# Side-chain changes in a nanobody against a DUF1573 protein

The starting design is a 119-residue nanobody that sits against a patch made mostly of loops on its target, a DUF1573 domain-containing protein from Bacteroidota. Nothing here is measured in a lab: the structures are predicted, and each effect is judged from the computed interface.

Target sequence: MKKHLYSLMILSLMTLGLNAQDNSKKAPAANPNAPEISFESEMHDYGTIPYGGNGTYEFKFTNTGKEPLVISNARGSCGCTVPSWPKEPILKGHTGVINVHYDTKRPGPFTKTVTVSSNGTTAEKVLTIKGVVESKEQTESGTPVKKDNSMAPKETSTPFAN

Starting nanobody: QVQLQESGGGLVQPGGSLRLSCAASGFTLRSRVQYWVRQAPEKGLEWVSTILPGGGSTYYKDSVKGRFTVSRDNAKNTLYLQMNSLKPEDAAQYYCATIILRPGGTEYRGQGTQVTVSS

In silico complex, binder last:
């Protein structure tokens, strides 16, 4: 009996609460001119990279709102992923880049993120990088000339150095 | 009421110095980002300098590095721009501005102060 009364009162209060939140005005969130960070792409796939290869990439963005956009931070999901960002306000319609450096002395497949914080209506944008770093052995053995000595897997062959 | 008021502009010869001030009322500068922008005739707004909250890391447009210094006096709630070795291309209306770093945070900008550099 009391449970049903609470349930009905809670539903009533929920609708009144929504009206009260509408009266608290989402005024910041309802700003039609608010800055907005818009990336051309939020993901970059390096594909296969040699060990120690180039791990840099630029994520280009535009401020599609009418007020200045300020980036307060950009943070990688690991120390292996190091971002940098513009320190100036990005005015309406202007562009900036988030530079990302991945440590390619880490063999194997990777998927890492960069979280970009700003005064845009989407406070945190998540960028993704992925790829595969070759092992050091794969990168160093990439020349076709290396077949002649590395052949014998050989349990049957005796290792003699002549 | 949030207000920013710039002062300290004027006429100076090339190579001279000016110190701009930006007094804030109705809020505190310490916890916000502040920056200086300028606008010359027939040009858009150009960023000059930024100072972050807290420890106050500072950043500058390349063309003013080493000549301009942004600073904040939290006790006086005032932002400064010290401009040394002024050049004709520095002549502009200078504005201070502040932003709260939160979703949809809006800019507040002062009315500006004029800097004129002429022989």
């Amino acid at each position: 009996m009391k449970k049903h009364l609470y349930s009905l009162m809670i539903l009533s209060l929920m609708t009144l609460g929504l009206n009260a939140q509408d009266n608290s005005k989402k005024a910041p969130a309802a700003n039609p001119n608010a800055p907005e960070i818009s990336f051309e792409s939020e993901m970059h796939d390096y594909g296969t990279i040699p060990y120690g290869g180039n791990g840099t990439y630029e994520f280009k963005f535009t401020n599609t709102g009418k007020e200045p956009l300020v980036i307060s931070n950009a943070r990688g999901s690991c120390g292996c992923t190091v971002p940098s960002w513009p320190k100036e306000p990005i005015l309406k319609g202007h562009t900036g880049v988030i530079n990302v450096h991945y440590d390619t002395k880490r063999p194997g497949p990777f998927t890492k993120t960069v979280t970009v914080s700003s005064n845009g209506t989407t406070a945190e944008k998540v960028l993704t990088i992925k790829g595969v770093v070759e092992s050091k052995e794969q990168t160093e053995s990439g020349t076709p000339v290396k077949k002649d000595n590395s052949m014998a897997p050989k349990e049957t062959s005796t290792p003699f150095a002549n | 009421q949030v207000q920013l008021q710039e002062s300290g502009g004027g006429l100076v010869q090339p190579g001279g110095s000016l110190r701009l001030s930006c007094a804030a009322s109705g809020f505190t500068l310490r916890s916000r980002v502040q920056y200086w922008v300028r606008q010359a005739p027939e040009k858009g707004l150009e960023w000059v300098s930024t100072i972050l909250p807290g420890g106050g890391s500072t950043y500058y447009k390349d063309s003013v590095k080493g000549r301009f210094t942004v600073s904040r006096d939290n006790a006086k709630n005032t932002l400064y721009l010290q401009m040394n070795s002024l050049k004709p291309e520095d002549a502009a209306q200078y504005y201070c501005a502040t932003i709260i770093l939160r979703p949809g945070g809006t800019e507040y900008r002062g009315q500006g102060t004029q800097v004129t550099v002429s022989s």

Residues are numbered sequentially along each chain, not by an antibody scheme. The nanobody's Tyr35, Trp47, Thr50 and Tyr59 meet the target's Lys87 to Pro89 stretch, while its Val33, Ile99 and Leu101 gather around target Val70. Its third binding loop, CDR3, also lays Gly104 and Gly105 along the backbone of target Asn119 and Gly120. Each mutant is made from and compared with the working design, the best one so far.

## 1. Glycine 105 to threonine

Gly105 hydrogen-bonds through its backbone to target Asn119. The threonine mutant is predicted to bind far less avidly than the working design and is set aside. It cannot be placed reliably on the target, possibly because a branched side chain hinders the close approach of the two backbones.

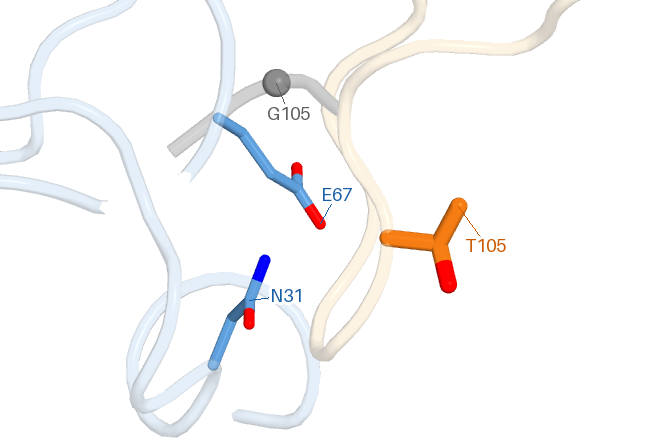
Glycine 105 to threonine, overlaid on the earlier pose, with the old residue in gray, the new one in orange and target Asn31 and Glu67 in blue. The close-ups each come from a single predicted structure, whose polar contacts are dashed; a bond that most other predictions lack is treated as absent in the text.

## 2. Glycine 105 to methionine

The same glycine beside target Asn119 receives a flexible, unbranched side chain. Predicted binding is severely impaired, and glycine stays. Again no dependable pose emerges, which suggests that the difficulty goes beyond branching.

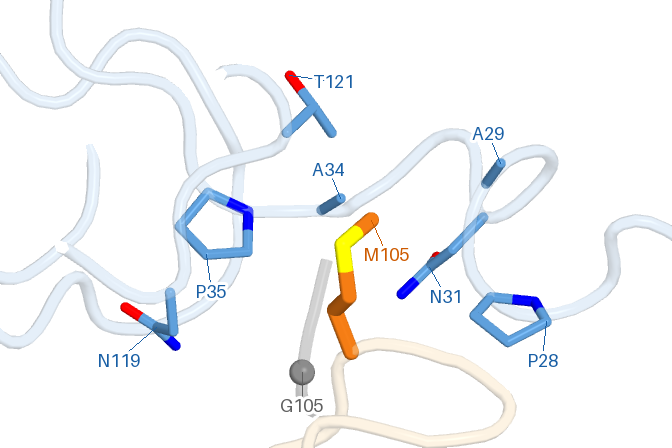
Glycine 105 to methionine, overlaid on the earlier pose near target Asn31, Pro35 and Asn119.

## 3. Glycine 105 to isoleucine and glutamate 107 to tryptophan

Gly105 bonds to target Asn119, and Glu107 rests against target Pro68. This mutant is predicted to bind worse and is dropped.

In a shifted pose, Trp107 covers target Pro68, Val70 and Pro89, but Ile105 finds no lasting partner. Gly104 also loses its backbone bond to target Asn119, and Pro103 leaves target Ala123. The added packing apparently fails to offset a displaced CDR3, though the two changes cannot be separated.

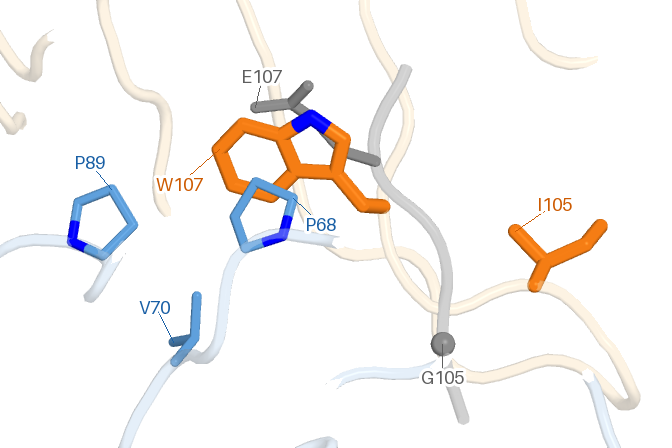
Glycine 105 to isoleucine and glutamate 107 to tryptophan, with target Pro68, Val70 and Pro89.

## 4. Glycine 105 to asparagine

Asparagine, which can adopt some of glycine's unusual backbone angles, takes the place next to target Asn119. In silico this looks like a large downgrade, so it is not kept. The binding pose is again uncertain. With polar and nonpolar replacements both faring badly, the position may have no room for a side chain.

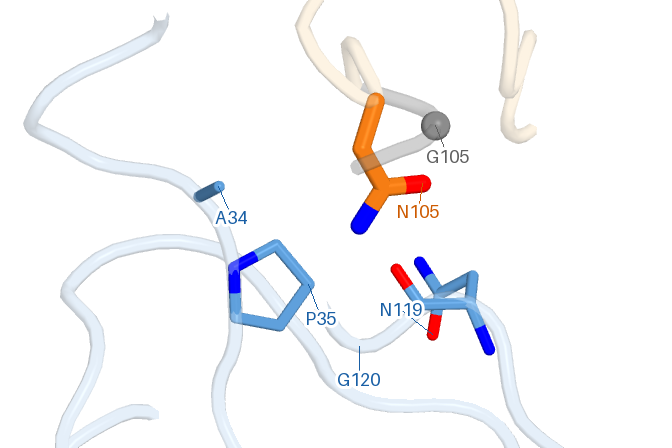
Glycine 105 to asparagine, overlaid on the earlier pose near target Ala34, Pro35, Asn119 and Gly120.

## 5. Threonine 50 to asparagine

Thr50, in CDR2, hydrogen-bonds to the backbone of target Lys87. The mutant is expected to bind more avidly and becomes the working design.

Asn50 keeps that bond and also lies against target Pro89, a double role that may explain the gain. Elsewhere, Tyr35 reaches target Pro68 and Glu107 engages target Glu67, while Leu101 leaves target Ser72 and Gly105 gives up some bonding to target Asn119.

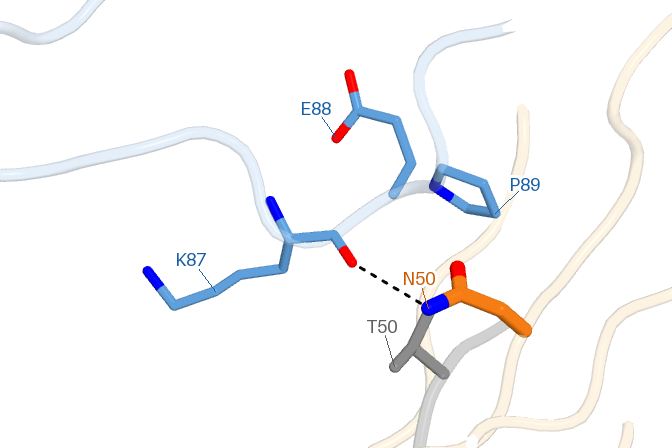
Threonine 50 to asparagine, with target Lys87, Glu88 and Pro89.

## 6. Valine 33 to tryptophan and arginine 102 to threonine

Val33 now only grazes target Val70, and Arg102 brushes target Ser118 and Asn119. Modelled binding is preserved, and the working design stands. Trp33 spreads over target Val70, Lys87 and Glu88 as the pose shifts, while Thr102 remains peripheral. Extra contact does not necessarily make a better interface.

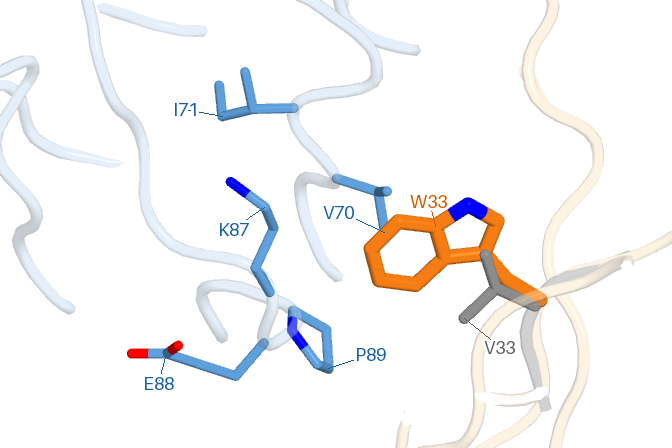
Valine 33 to tryptophan, with the earlier nanobody overlaid on the new pose near target Val70, Lys87 and Glu88.

## 7. Threonine 106 to asparagine

In the working design, Thr106 makes only light contact with target Asn31 and Glu67. The mutant is expected to bind about equally and is not carried forward. Asn106 settles against target Asn31, but this exchange of small polar residues seems to matter little.

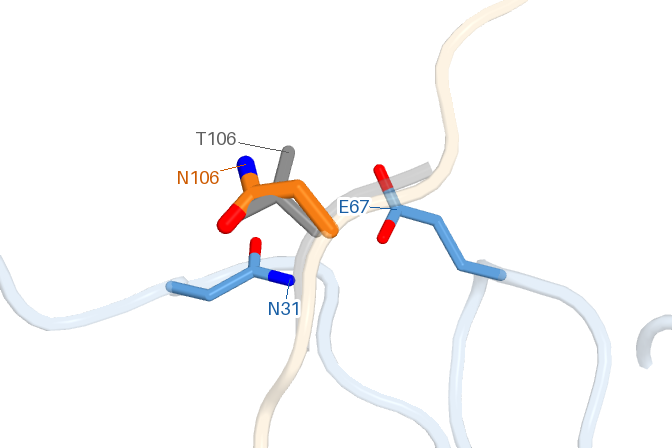
Threonine 106 to asparagine, with target Asn31 and Glu67.

## 8. Tyrosine 35 to leucine

Tyr35, in CDR1, lies against target Pro68 and Pro89. The computed result is a downgrade, so tyrosine remains. Leu35 only skims the first proline and misses the second. Aromatic rings pair well with proline rings, and leucine is probably too short to bridge these two.

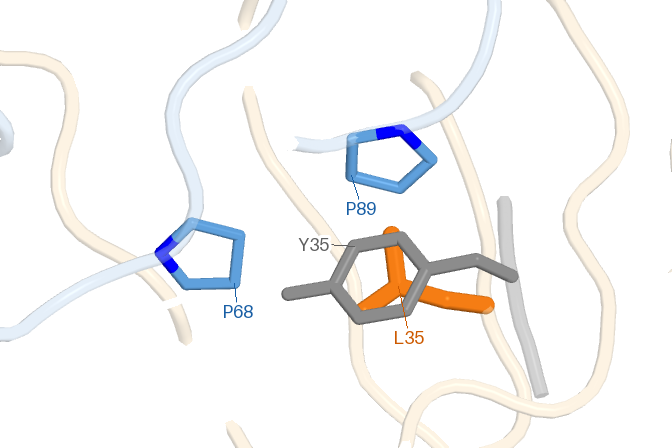
Tyrosine 35 to leucine, with target Pro68 and Pro89.

## 9. Isoleucine 100 to serine

Ile100, in CDR3, has only glancing contact with target Asn119. The serine mutant is predicted to bind more avidly and becomes the working design.

Ser100 bonds through its backbone to target Asn119. Gly105 gains a backbone bond to the same residue, and Thr106 gains one to target Glu67. Because these all use the nanobody's main chain, the smaller side chain probably helps indirectly, by letting the loop settle.

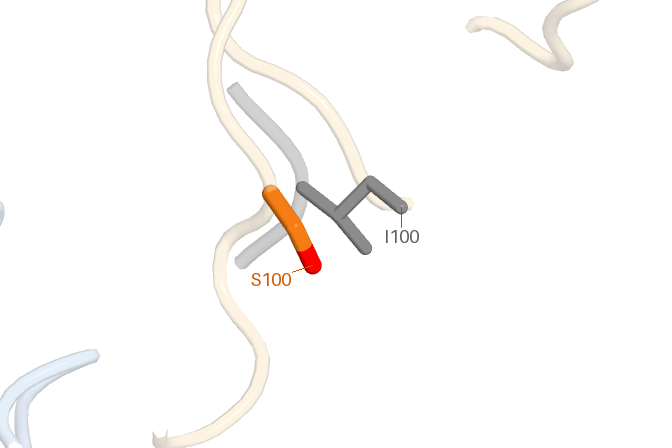
Isoleucine 100 to serine, with no target residue near enough to be drawn.

## 10. Threonine 106 to arginine

Thr106 now bonds through its backbone to target Glu67. With arginine, predicted binding is maintained, and the working design is unchanged. Arg106 keeps the bond, leans on target Asn31 and hydrogen-bonds to the backbone of target Ala29 and Ala30. The cost of ordering a long side chain may cancel these additions.

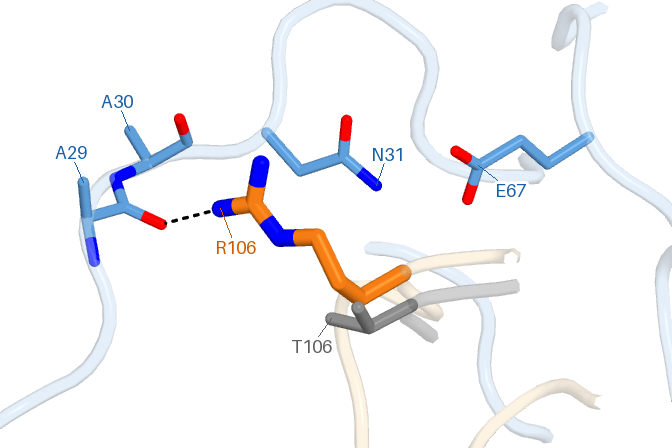
Threonine 106 to arginine, with target Ala29, Ala30, Asn31 and Glu67.

## 11. Asparagine 50 to tryptophan

Asn50 bonds to the backbone of target Lys87 and touches target Pro89. This mutant is predicted to bind far worse and is discarded. Trp50 contacts target Glu88 and Pro89, but the hydrogen bond disappears and Tyr35 loses its hold on that proline. The bulky ring seems both to remove a polar anchor and to disturb a neighbor.

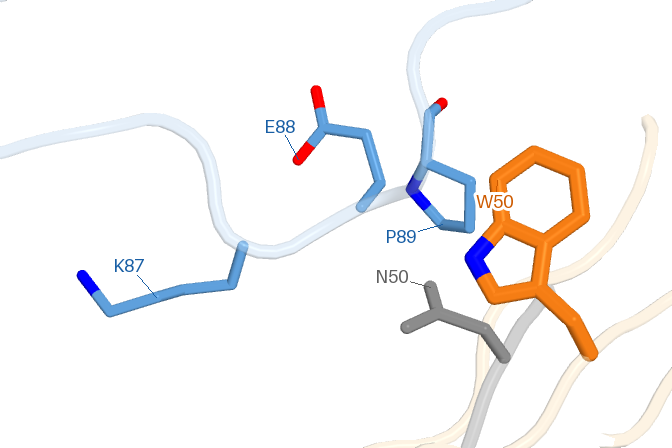
Asparagine 50 to tryptophan, with target Lys87, Glu88 and Pro89.

## 12. Arginine 102 to threonine and proline 103 to alanine

Arg102 lies just within reach of target Asn119, and Pro103 rests on target Ala123. In silico the pair looks like a downgrade, and neither change is kept. The new residues make much the same contacts, so contacts do not explain the result. Losing proline's stiffness might loosen the loop, but neither change is tested alone.

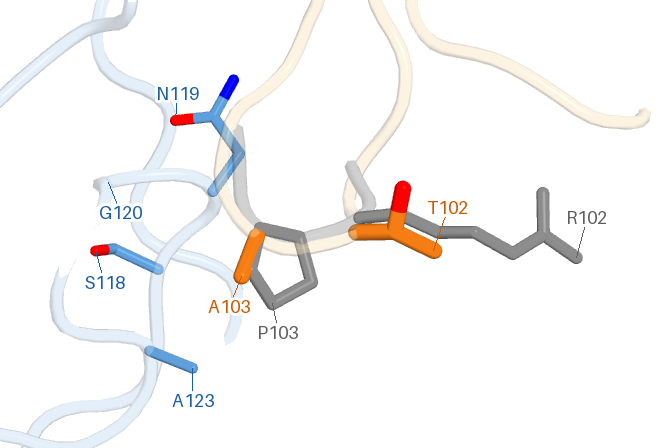
Arginine 102 to threonine and proline 103 to alanine, with target Ser118, Asn119, Gly120 and Ala123.

## 13. Glutamine 34 to asparagine and threonine 106 to arginine

Gln34, in CDR1, has no consistent contact with the target, while Thr106 bonds to target Glu67. The mutant is expected to bind more avidly, and both changes enter the working design.

Arg106 retains that backbone bond, touches target Asn31 and bonds to the backbone of target Ala29. Asn34 has no stable target partner either. Since arginine alone makes little difference in mutant 10, the gain seems to need Asn34, by itself or in combination, for reasons the contacts do not reveal.

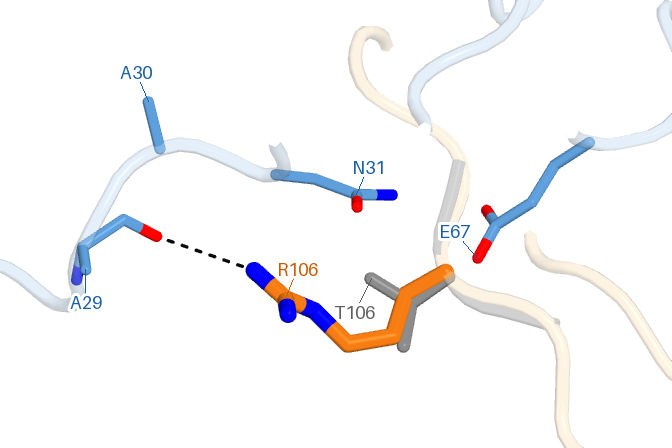
Threonine 106 to arginine in the double mutant, with target Ala29, Ala30, Asn31 and Glu67.

## 14. Asparagine 50 to leucine

Asn50, bonded to target Lys87, gives way to a nonpolar residue of similar size. Computed binding is sharply impaired, so asparagine stays.

Leu50 meets target Glu88 and Pro89 but cannot form the hydrogen bond. The pose shifts, CDR3 loses bonds to target Ala29, Glu67 and Asn119, and the nanobody's Glu107 ends up near the like charge of target Glu67. Suitable size alone appears insufficient at position 50.

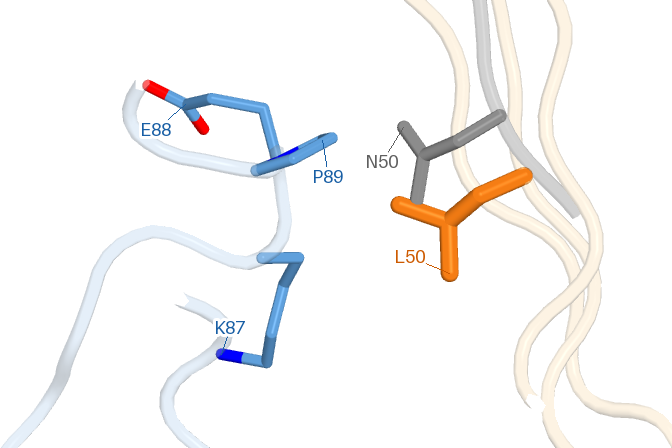
Asparagine 50 to leucine, with target Lys87, Glu88 and Pro89.

## 15. Proline 103 to lysine

Pro103 sits against target Ala123. The lysine mutant is expected to bind about as well, and proline is retained. Lys103 keeps the contact and adds target Thr121, perhaps through its long hydrocarbon stem. Proline's stiffness therefore seems dispensable, which weakens that explanation for mutant 12.

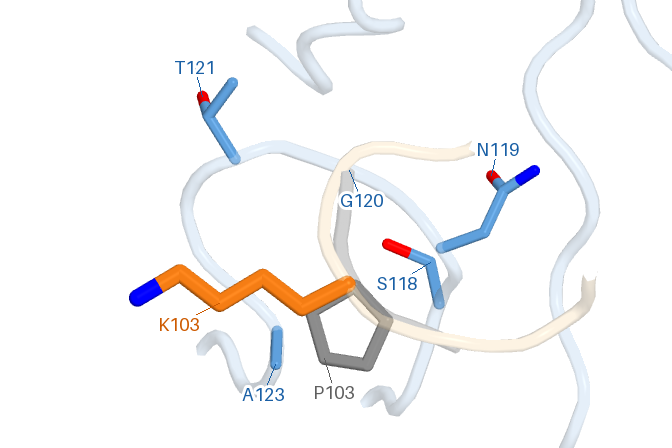
Proline 103 to lysine, with target Asn119, Thr121 and Ala123.

## 16. Asparagine 50 to phenylalanine and tyrosine 59 to leucine

Both old residues engage target Lys87, Asn50 by a hydrogen bond and Tyr59 by packing. The prediction is a large downgrade, and the pair is dropped.

Phe50 touches target Pro89 and Leu59 touches target Glu88, so neither holds the lysine. Tyr35 and Trp47 also lose their contacts with this stretch. The result resembles the other hydrophobic changes at position 50, although Leu59 may contribute.

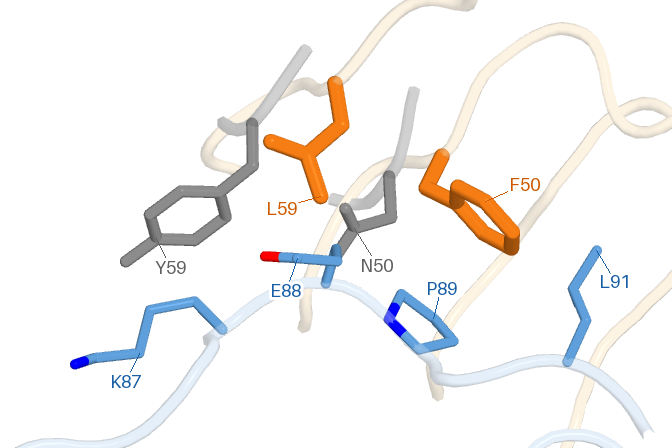
Asparagine 50 to phenylalanine and tyrosine 59 to leucine, with target Lys87, Glu88, Pro89 and Leu91.

## 17. Asparagine 50 to threonine and proline 103 to alanine

Asn50 holds target Lys87 and Pro89, and Pro103 contacts target Ala123. The mutant is predicted to bind far less avidly and is not kept.

Ala103 preserves its contact, but in a shifted pose Thr50 merely brushes target Pro89, without the hydrogen bond it makes in the starting design. Arg106 also loses its bond to target Glu67. Mutant 5 points to position 50 as one cause, though alanine may share the blame.

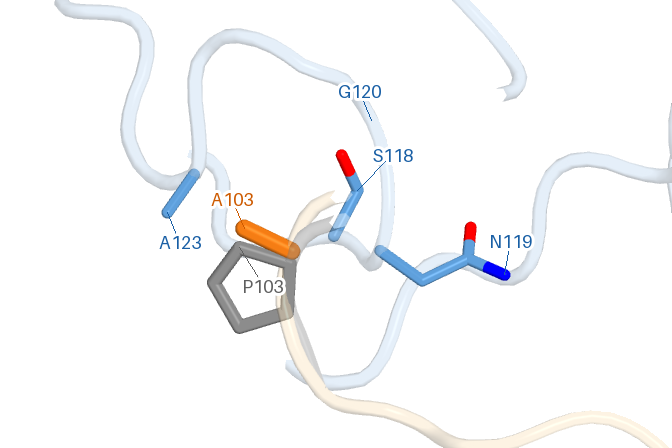
Proline 103 to alanine, with target Ser118, Asn119, Gly120 and Ala123.

## What this target wants from a binder

Mutant 13 ranks highest, carrying Asn34, Asn50, Ser100 and Arg106. Its interface is confidently modelled, and it is predicted to bind far better than the starting design.

Final nanobody: QVQLQESGGGLVQPGGSLRLSCAASGFTLRSRVNYWVRQAPEKGLEWVSNILPGGGSTYYKDSVKGRFTVSRDNAKNTLYLQMNSLKPEDAAQYYCATISLRPGGREYRGQGTQVTVSS

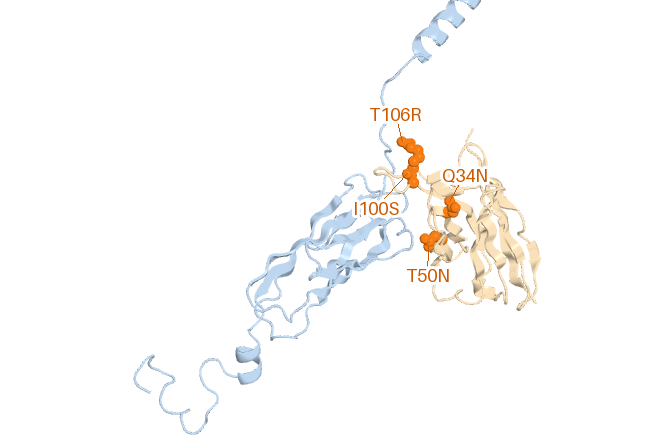
The whole final complex, with the target in pale blue, the nanobody in pale orange and the side chains that differ from the start as orange spheres.

Along the target's Lys87 to Pro89 stretch, the predictions favor a compact polar residue among aromatic ones. Asn50 supplies both a hydrogen bond to the target backbone and packing, with Trp47 and Tyr59 alongside and Tyr35 bridging target Pro68 and Pro89.

Around target Asn119 and Glu67, they favor a CDR3 that bonds through its own backbone, with glycine at 105 and a small serine at 100. Position 106 accepts threonine, asparagine or arginine, with a predicted gain only when Arg106 comes with Asn34, and position 103 accepts proline or lysine.

The predictions argue against a side chain at 105, large hydrophobic residues at 50 and leucine at 35. Alanine at 103 is suspect, though it appears only in double mutants. Added contact is unlikely to help when it costs the hydrogen bonds to these target loops.